# Editing an antibody against a plant proteinase inhibitor

The target is a proteinase inhibitor from the plant order Lamiales. Its site is mostly loops.

Target sequence: MSEPTWLPYPPCASSICMSSECCGLGKYETIWPGLLGKAAEEARAVILKGNPHVGVVIVPKDGGITDDFCCNRVWVFVDENNRVRRVPKVG

Starting antibody Fv: VH: QVQLQQSGPRLVRPSQTLSLTCAISGDSITNPSSSWSWIRQSPSRGLEWLGRTLVSSRVRNDYAVSVKSRITVNPDTSRNQFTLQLNSVTPEDTALYYCARRHRGGPDSEFVYWGQGTLVTVSS VL: QSALTQPASVSGSPGQSITISCTGTSSELEYLEDVSWYQQHPDKAPKVLLYDVSERPSGVSSRFSGSKSGNTASLTISGLQAEDQADYHCSSYDIIPILVFGGGTKLTVL

Co-folded model of the target and the binder:
Amino acid sequence: MSEPTWLPYPPCASSICMSSECCGLGKYETIWPGLLGKAAEEARAVILKGNPHVGVVIVPKDGGITDDFCCNRVWVFVDENNRVRRVPKVG
Amino acid sequence: QVQLQQSGPRLVRPSQTLSLTCAISGDSITNPSSSWSWIRQSPSRGLEWLGRTLVSSRVRNDYAVSVKSRITVNPDTSRNQFTLQLNSVTPEDTALYYCARRHRGGPDSEFVYWGQGTLVTVSS
Amino acid sequence: QSALTQPASVSGSPGQSITISCTGTSSELEYLEDVSWYQQHPDKAPKVLLYDVSERPSGVSSRFSGSKSGNTASLTISGLQAEDQADYHCSSYDIIPILVFGGGTKLTVL
């Protein structure tokens, strides 16, 4: 079983950074409170502008997420209308 | 609905290995939204999270610092179950042992589903 | 020793509101980002009351609410009822994905 290729920015399962505070390396955004209620694609654009090292994953209503922590990932939880329902943050 | 059924011996001698099994129904051990934990409880230490297994594209096991030199949690994907092995036990390991699912996202997040508990006594 | 400190006991009368605290005692727990609360009646497994500090699972009464300030999370039970007499445990990450529980608080309803 091969492992996925990891980016140099702290990836999933990295022991280098295990909290949202260190994921930004002191210069990239890691949390976006102003995105509550915004359309999912608007949120994706804002997130990628604030942190170019993350991938955005849209989580549908009642969708699950993996039980791990990744600095290079932002879960965007949306409601039935594809609107952001929780503050997005790396993890 | 998710159910966790525990099995294993209730009496273990000091210095031996405590082994417990947790069989899962209503969910898959390979569900990447779930991790599968062992938690014990005693009057002197309360609830203690011991460790977990997370099975997705790979297996990741994580253990509490207090036991990590002695503990192994193994998934068995073919039987949809996971085990606890705790080596070199002492009477201080006497406790009520639970398995539990930690689920993230969607309904039933966190430790909603617990096994029935197994009271394990370590004595000579 | 637990890295999360709870009072050993609290008490209240029916109809009152009570608050149980959970304080991080290590630098990794200063912000308590992902605190959960569990209720445990005698001889039963713990039951989730709150997760992510203040989120209630389906089926949990709105009488249970949560908050945090700095390194202290709080569980508030309003409209206290006899059935609320139980042990209450907080839980949080120490270092993700390592979880810790507080020492537990025995709530007595007088």

Numbering is sequential along each chain; antibody residues are marked heavy or light, and all others are the target's. Every structure and binding outcome here comes from prediction, not measurement.

Initially, heavy R52, R102 and R104 form salt bridges with target D67, while light I95 and I96 rest against M18 and F69. Each mutant builds on the baseline, the best design so far.

## Heavy R60→Q

Heavy R60 lies against A13. Is glutamine predicted to raise affinity?

Yes, greatly, and this becomes the baseline. The pose shifts: heavy Q60 meets M18, heavy R58 hydrogen-bonds to the C12 backbone, and light E33 reaches R86. Shedding a long, charged side chain may let the antibody settle better.

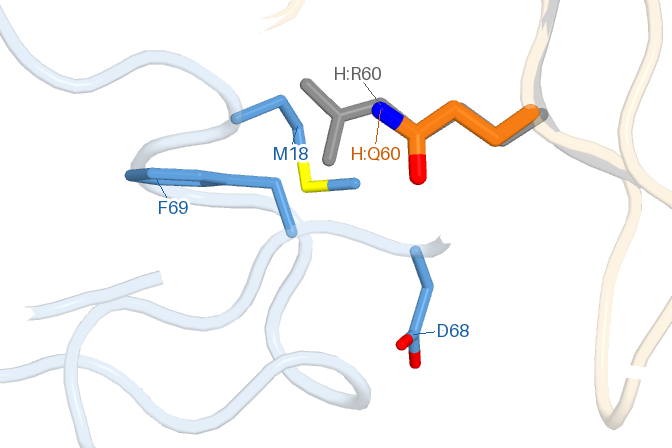
Heavy R60→Q near M18, D68 and F69, with the old binder overlaid on the new pose, old side chain gray, new orange and target residues blue. In every panel, a dashed line is a polar contact in that particular model; the description keeps to bonds found in a majority of the models.

## Heavy S33→L and L54→V

Heavy S33 hydrogen-bonds to the I65 backbone; heavy L54 touches D67 and D68. Could you say whether these edits favour predicted binding?

They do, and both enter the baseline. Heavy L33 trades the hydrogen bond for packing against T66, heavy V54 keeps both neighbours, and heavy R104 loses its salt bridge. Packing may improve, but neither edit can be credited alone.

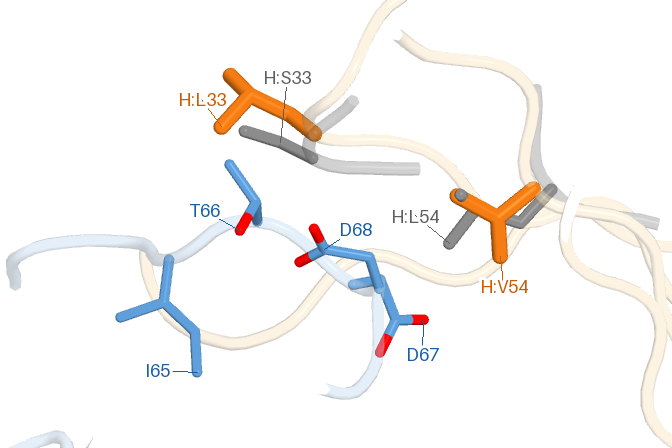
Heavy S33→L and L54→V beside I65, T66, D67 and D68.

## Heavy R102→D and R104→S

Heavy R102 pairs with D67; heavy R104 touches I65 and D67. Is this mutant modelled as stronger or weaker than the baseline?

Far weaker, so the baseline stands. No reliable pose emerges. Removing two positive charges and placing an acid near D67 probably turns attraction into repulsion.

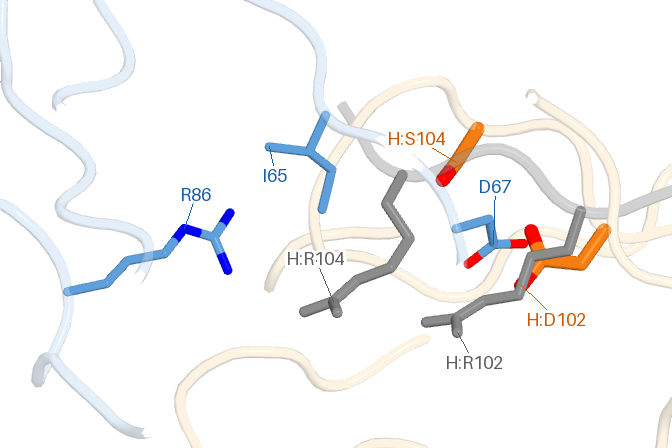
Heavy R102→D and R104→S with I65, D67 and R86.

## Heavy L33→Y and light I95→L

Heavy L33 contacts T66, and light I95 contacts E21. Should we expect a gain in affinity?

No, predicted affinity is about unchanged, and the pair is set aside. Heavy Y33 covers I65 and T66, light L95 retains E21, and light E33 loses a hydrogen bond to the V87 backbone. Gains and losses may cancel.

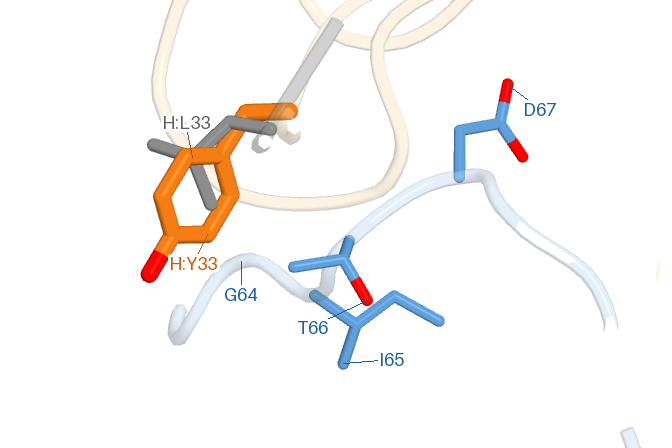
Heavy L33→Y beside G64, I65, T66 and D67.

## Heavy R52→I and R104→K

Heavy R52 holds D67 by a salt bridge and a hydrogen bond to its backbone; heavy R104 lies against I65 and D67. Is this change favourable?

No, it is predicted to be very unfavourable and is dropped. Heavy K104 preserves those contacts, but heavy I52 scarcely reaches D67 and the pose shifts. Losing that polar grip is the likelier cause, though the edits are not separated.

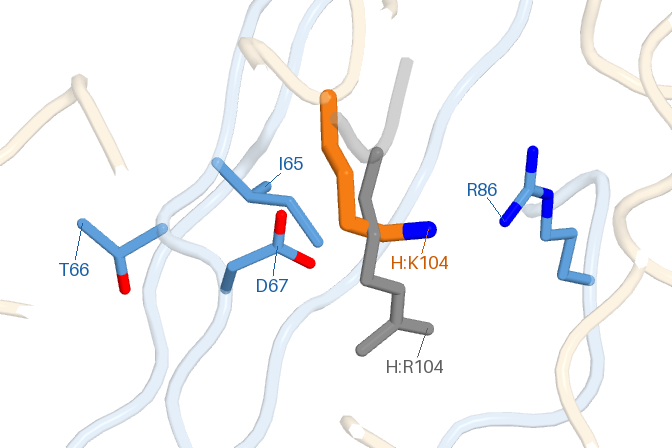
Heavy R104→K near I65, T66, D67 and R86.

## Heavy R58→Y and light D34→W

Heavy R58 hydrogen-bonds to the A13 backbone; light D34 pairs with R86 and K89. Which describes this mutant, stronger or weaker?

Neither: predicted binding is roughly equivalent, and the baseline stays. Heavy Y58 touches C12 and A13 and hydrogen-bonds to D68, while light W34 meets F77 and R86. Aromatic packing perhaps just repays the lost salt bridges.

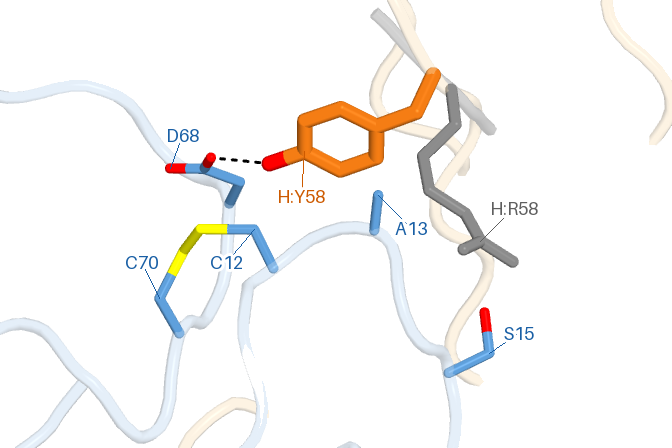
Heavy R58→Y among C12, A13 and D68.

## Heavy Q60→R and light I96→P

Heavy Q60 now touches A13, D68 and F69, hydrogen-bonding to the F69 backbone. Light I96 contacts F69 and K89, and its backbone bonds to S20. Does affinity improve?

No, computed affinity falls sharply, and neither edit stays. Heavy R60 finds no lasting partner, and light P96 only grazes the target. Both plausibly hurt: arginine reverses an earlier gain, and proline lacks a backbone hydrogen to donate.

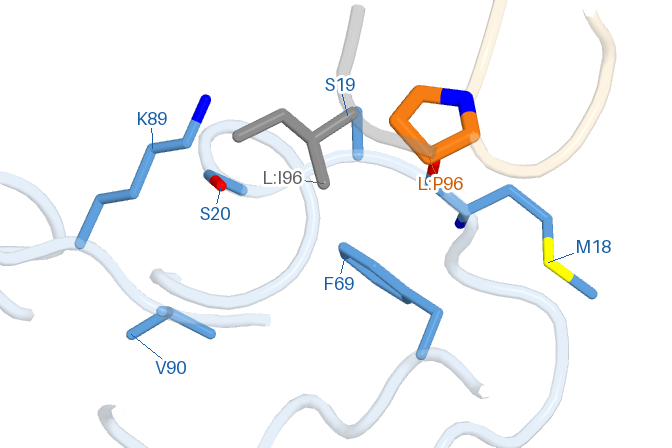
Light I96→P near M18, S19, S20, F69 and K89.

## Heavy L33→Y and light D52→W

Heavy L33 sits on T66; light D52 forms a salt bridge with R86. Would you call these edits favourable?

The prediction does, and both join the baseline. Heavy Y33 spans I65 and T66, and light W52 lies against F77 and R86. Light E55 gains salt bridges to R85 and R86 as light D34 loses its own. Broader aromatic contact may explain the gain, though neither edit is tested alone.

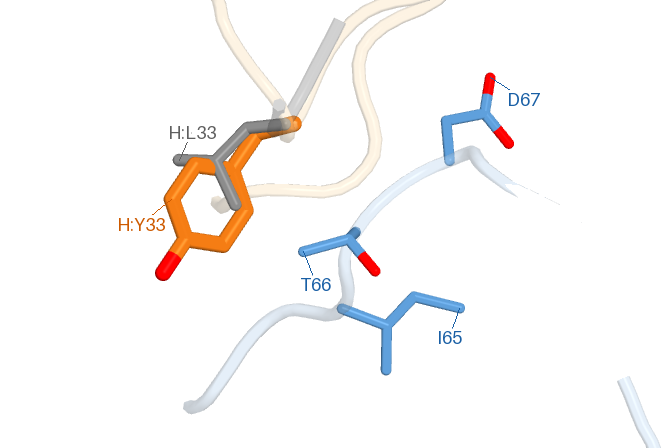
Heavy L33→Y beside I65, T66 and D67.

## Heavy R104→W

Heavy R104 touches I65 and D67, bonding backbone to backbone with I65. Does tryptophan make a stronger binder or a weaker one?

A weaker one in the model, so arginine stays. Heavy W104 retains the packing and hydrogen-bonds to D67, but loses the backbone bond. That bond, or positive charge near D67, probably matters more than bulk.

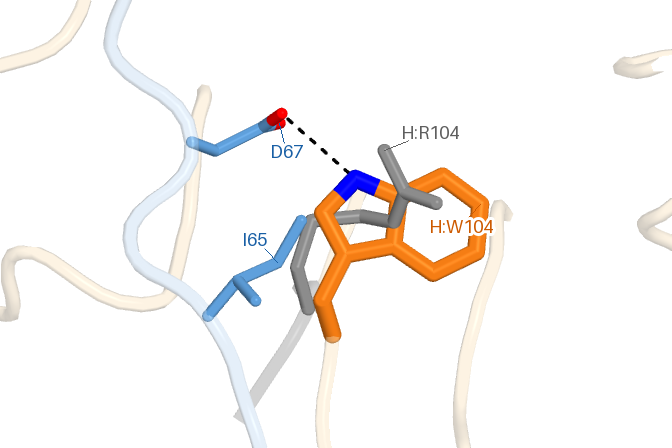
Heavy R104→W with I65 and D67.

## Light I95→L

Light I95 now only brushes S19, S20 and E21. Does leucine gain affinity?

No, it lowers predicted affinity and is discarded. It skims E21, and the contacts offer no clear explanation. In its earlier pairing, it may have masked a benefit from heavy Y33.

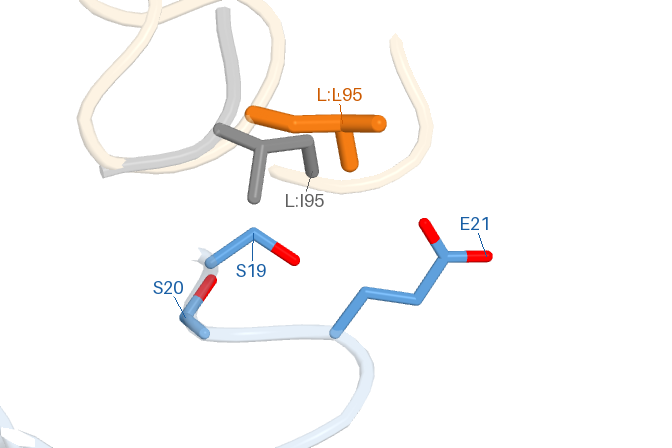
Light I95→L beside S19, S20 and E21.

## Heavy S34→K

Heavy S34 hardly reaches D67. Could you say whether lysine is favourable here?

It is computed to be unfavourable, so serine remains. Heavy K34 forms no salt bridge with D67, and heavy Q60 loses contact with D68, suggesting an indirect cost.

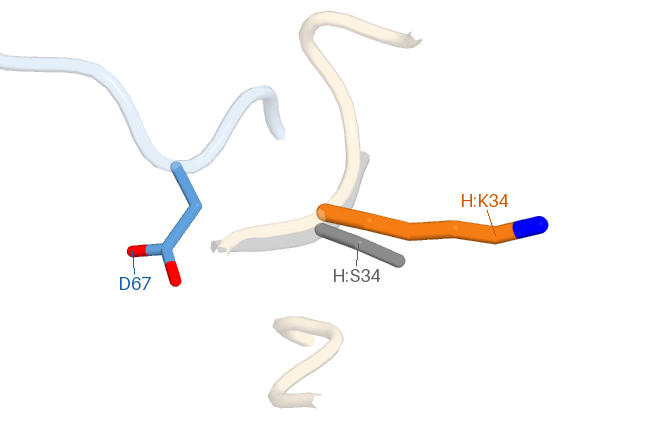
Heavy S34→K near D67.

## Light I95→T

Light I95 sits at the fringe of S19, S20 and E21. Is the threonine mutant stronger or weaker?

Weaker, by prediction, and the baseline holds. Light T95 gains a hydrogen bond to E21, while light E33 loses its packing against R86. The new bond may not repay the cost of displacing water.

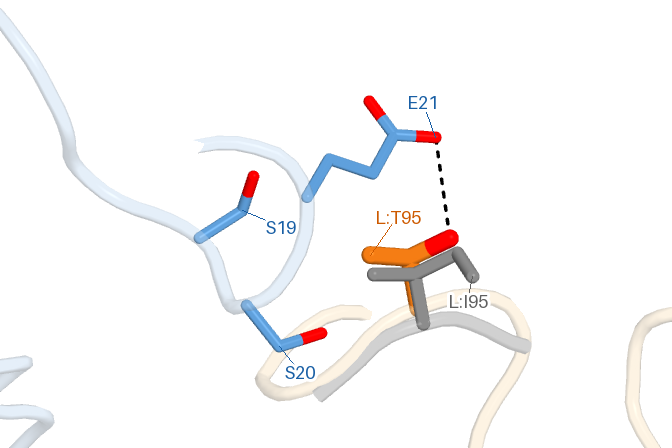
Light I95→T beside S19, S20 and E21.

## Heavy S34→Y and Q60→W

Heavy S34 grazes D67; heavy Q60 touches A13 and D68 and bonds to the F69 backbone. Do two aromatics raise affinity?

No, modelled affinity drops steeply, and both are rejected. Heavy Y34 remains marginal, and heavy W60 touches only C12. Losing glutamine's contacts is a likely contributor.

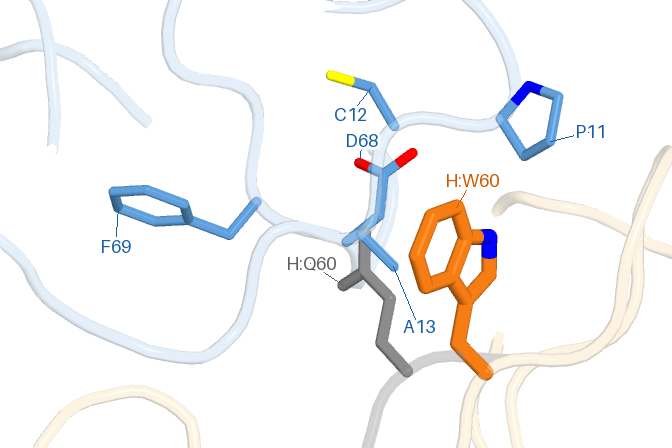
Heavy Q60→W among C12, A13, D68 and F69.

## Heavy R52→K and Q60→K

Heavy R52 grips D67, and heavy Q60 links A13, D68 and F69. Are lysines a favourable exchange?

No, predicted binding weakens, leaving the baseline in place. Heavy K52 keeps both bonds to D67, but heavy K60 has no stable contact and the pose moves. This points toward heavy position 60 without proving it responsible.

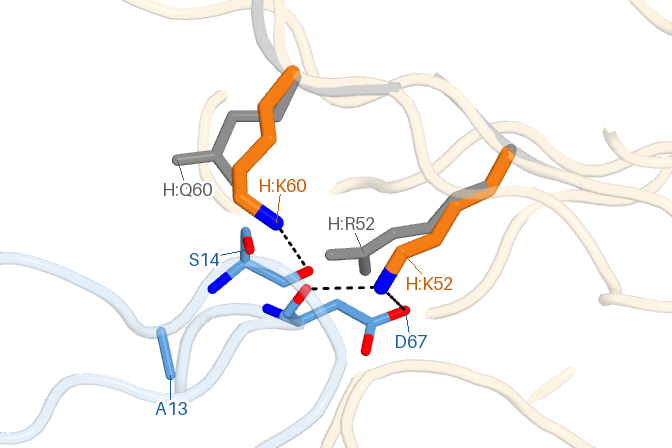
Heavy R52→K and Q60→K near A13, S14 and D67, with the old binder overlaid on the new pose.

## Light I96→F

Light I96 rests against F69 and K89 and shares a backbone bond with S20. Is phenylalanine expected to strengthen binding or weaken it?

To weaken it, so isoleucine stays. Light F96 holds S20 and F69 but loses K89; a flat ring may fit here less well than a branched chain.

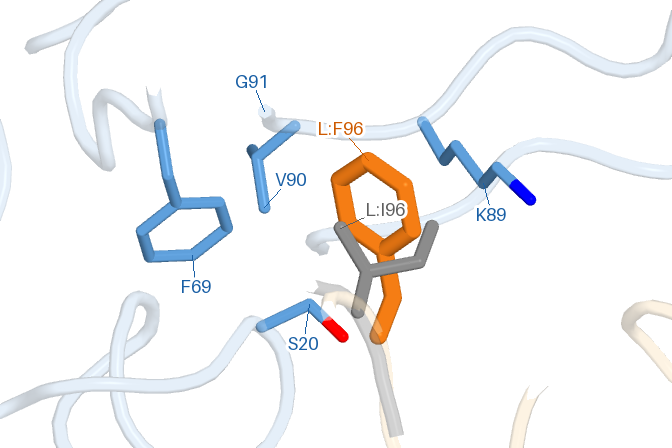
Light I96→F near S20, F69 and K89.

## What this target wants

The best design carries heavy S33→Y, L54→V and R60→Q with light D52→W, and is predicted to bind far better than the start.

Its sequence: VH: QVQLQQSGPRLVRPSQTLSLTCAISGDSITNPYSSWSWIRQSPSRGLEWLGRTVVSSRVQNDYAVSVKSRITVNPDTSRNQFTLQLNSVTPEDTALYYCARRHRGGPDSEFVYWGQGTLVTVSS VL: QSALTQPASVSGSPGQSITISCTGTSSELEYLEDVSWYQQHPDKAPKVLLYWVSERPSGVSSRFSGSKSGNTASLTISGLQAEDQADYHCSSYDIIPILVFGGGTKLTVL

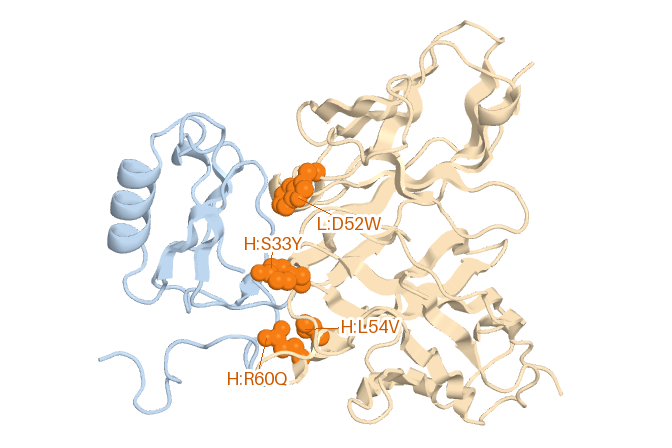
The whole final complex, target pale blue and binder pale orange, with side chains that differ from the start as orange spheres.

The predictions favour surrounding D67 with positive charge and hydrogen bonds, from heavy R52, R102 and S35, while heavy R104 pairs with the I65 backbone. At heavy 60 they favour neutral, polar glutamine, which reaches the F69 backbone.

Around this centre, they favour aromatics as a pair: heavy Y33 over I65 and T66, and light W52 against F77 and R86. Compact heavy V54 sits on D68, acidic light E55 meets R85 and R86, and isoleucine fares best of the residues tried at light 95 and 96.

They discourage stripping positive charge from around D67, enlarging heavy S34, or putting basic or bulky residues at heavy 60. An added contact does not by itself improve predicted binding, especially when it displaces an existing one.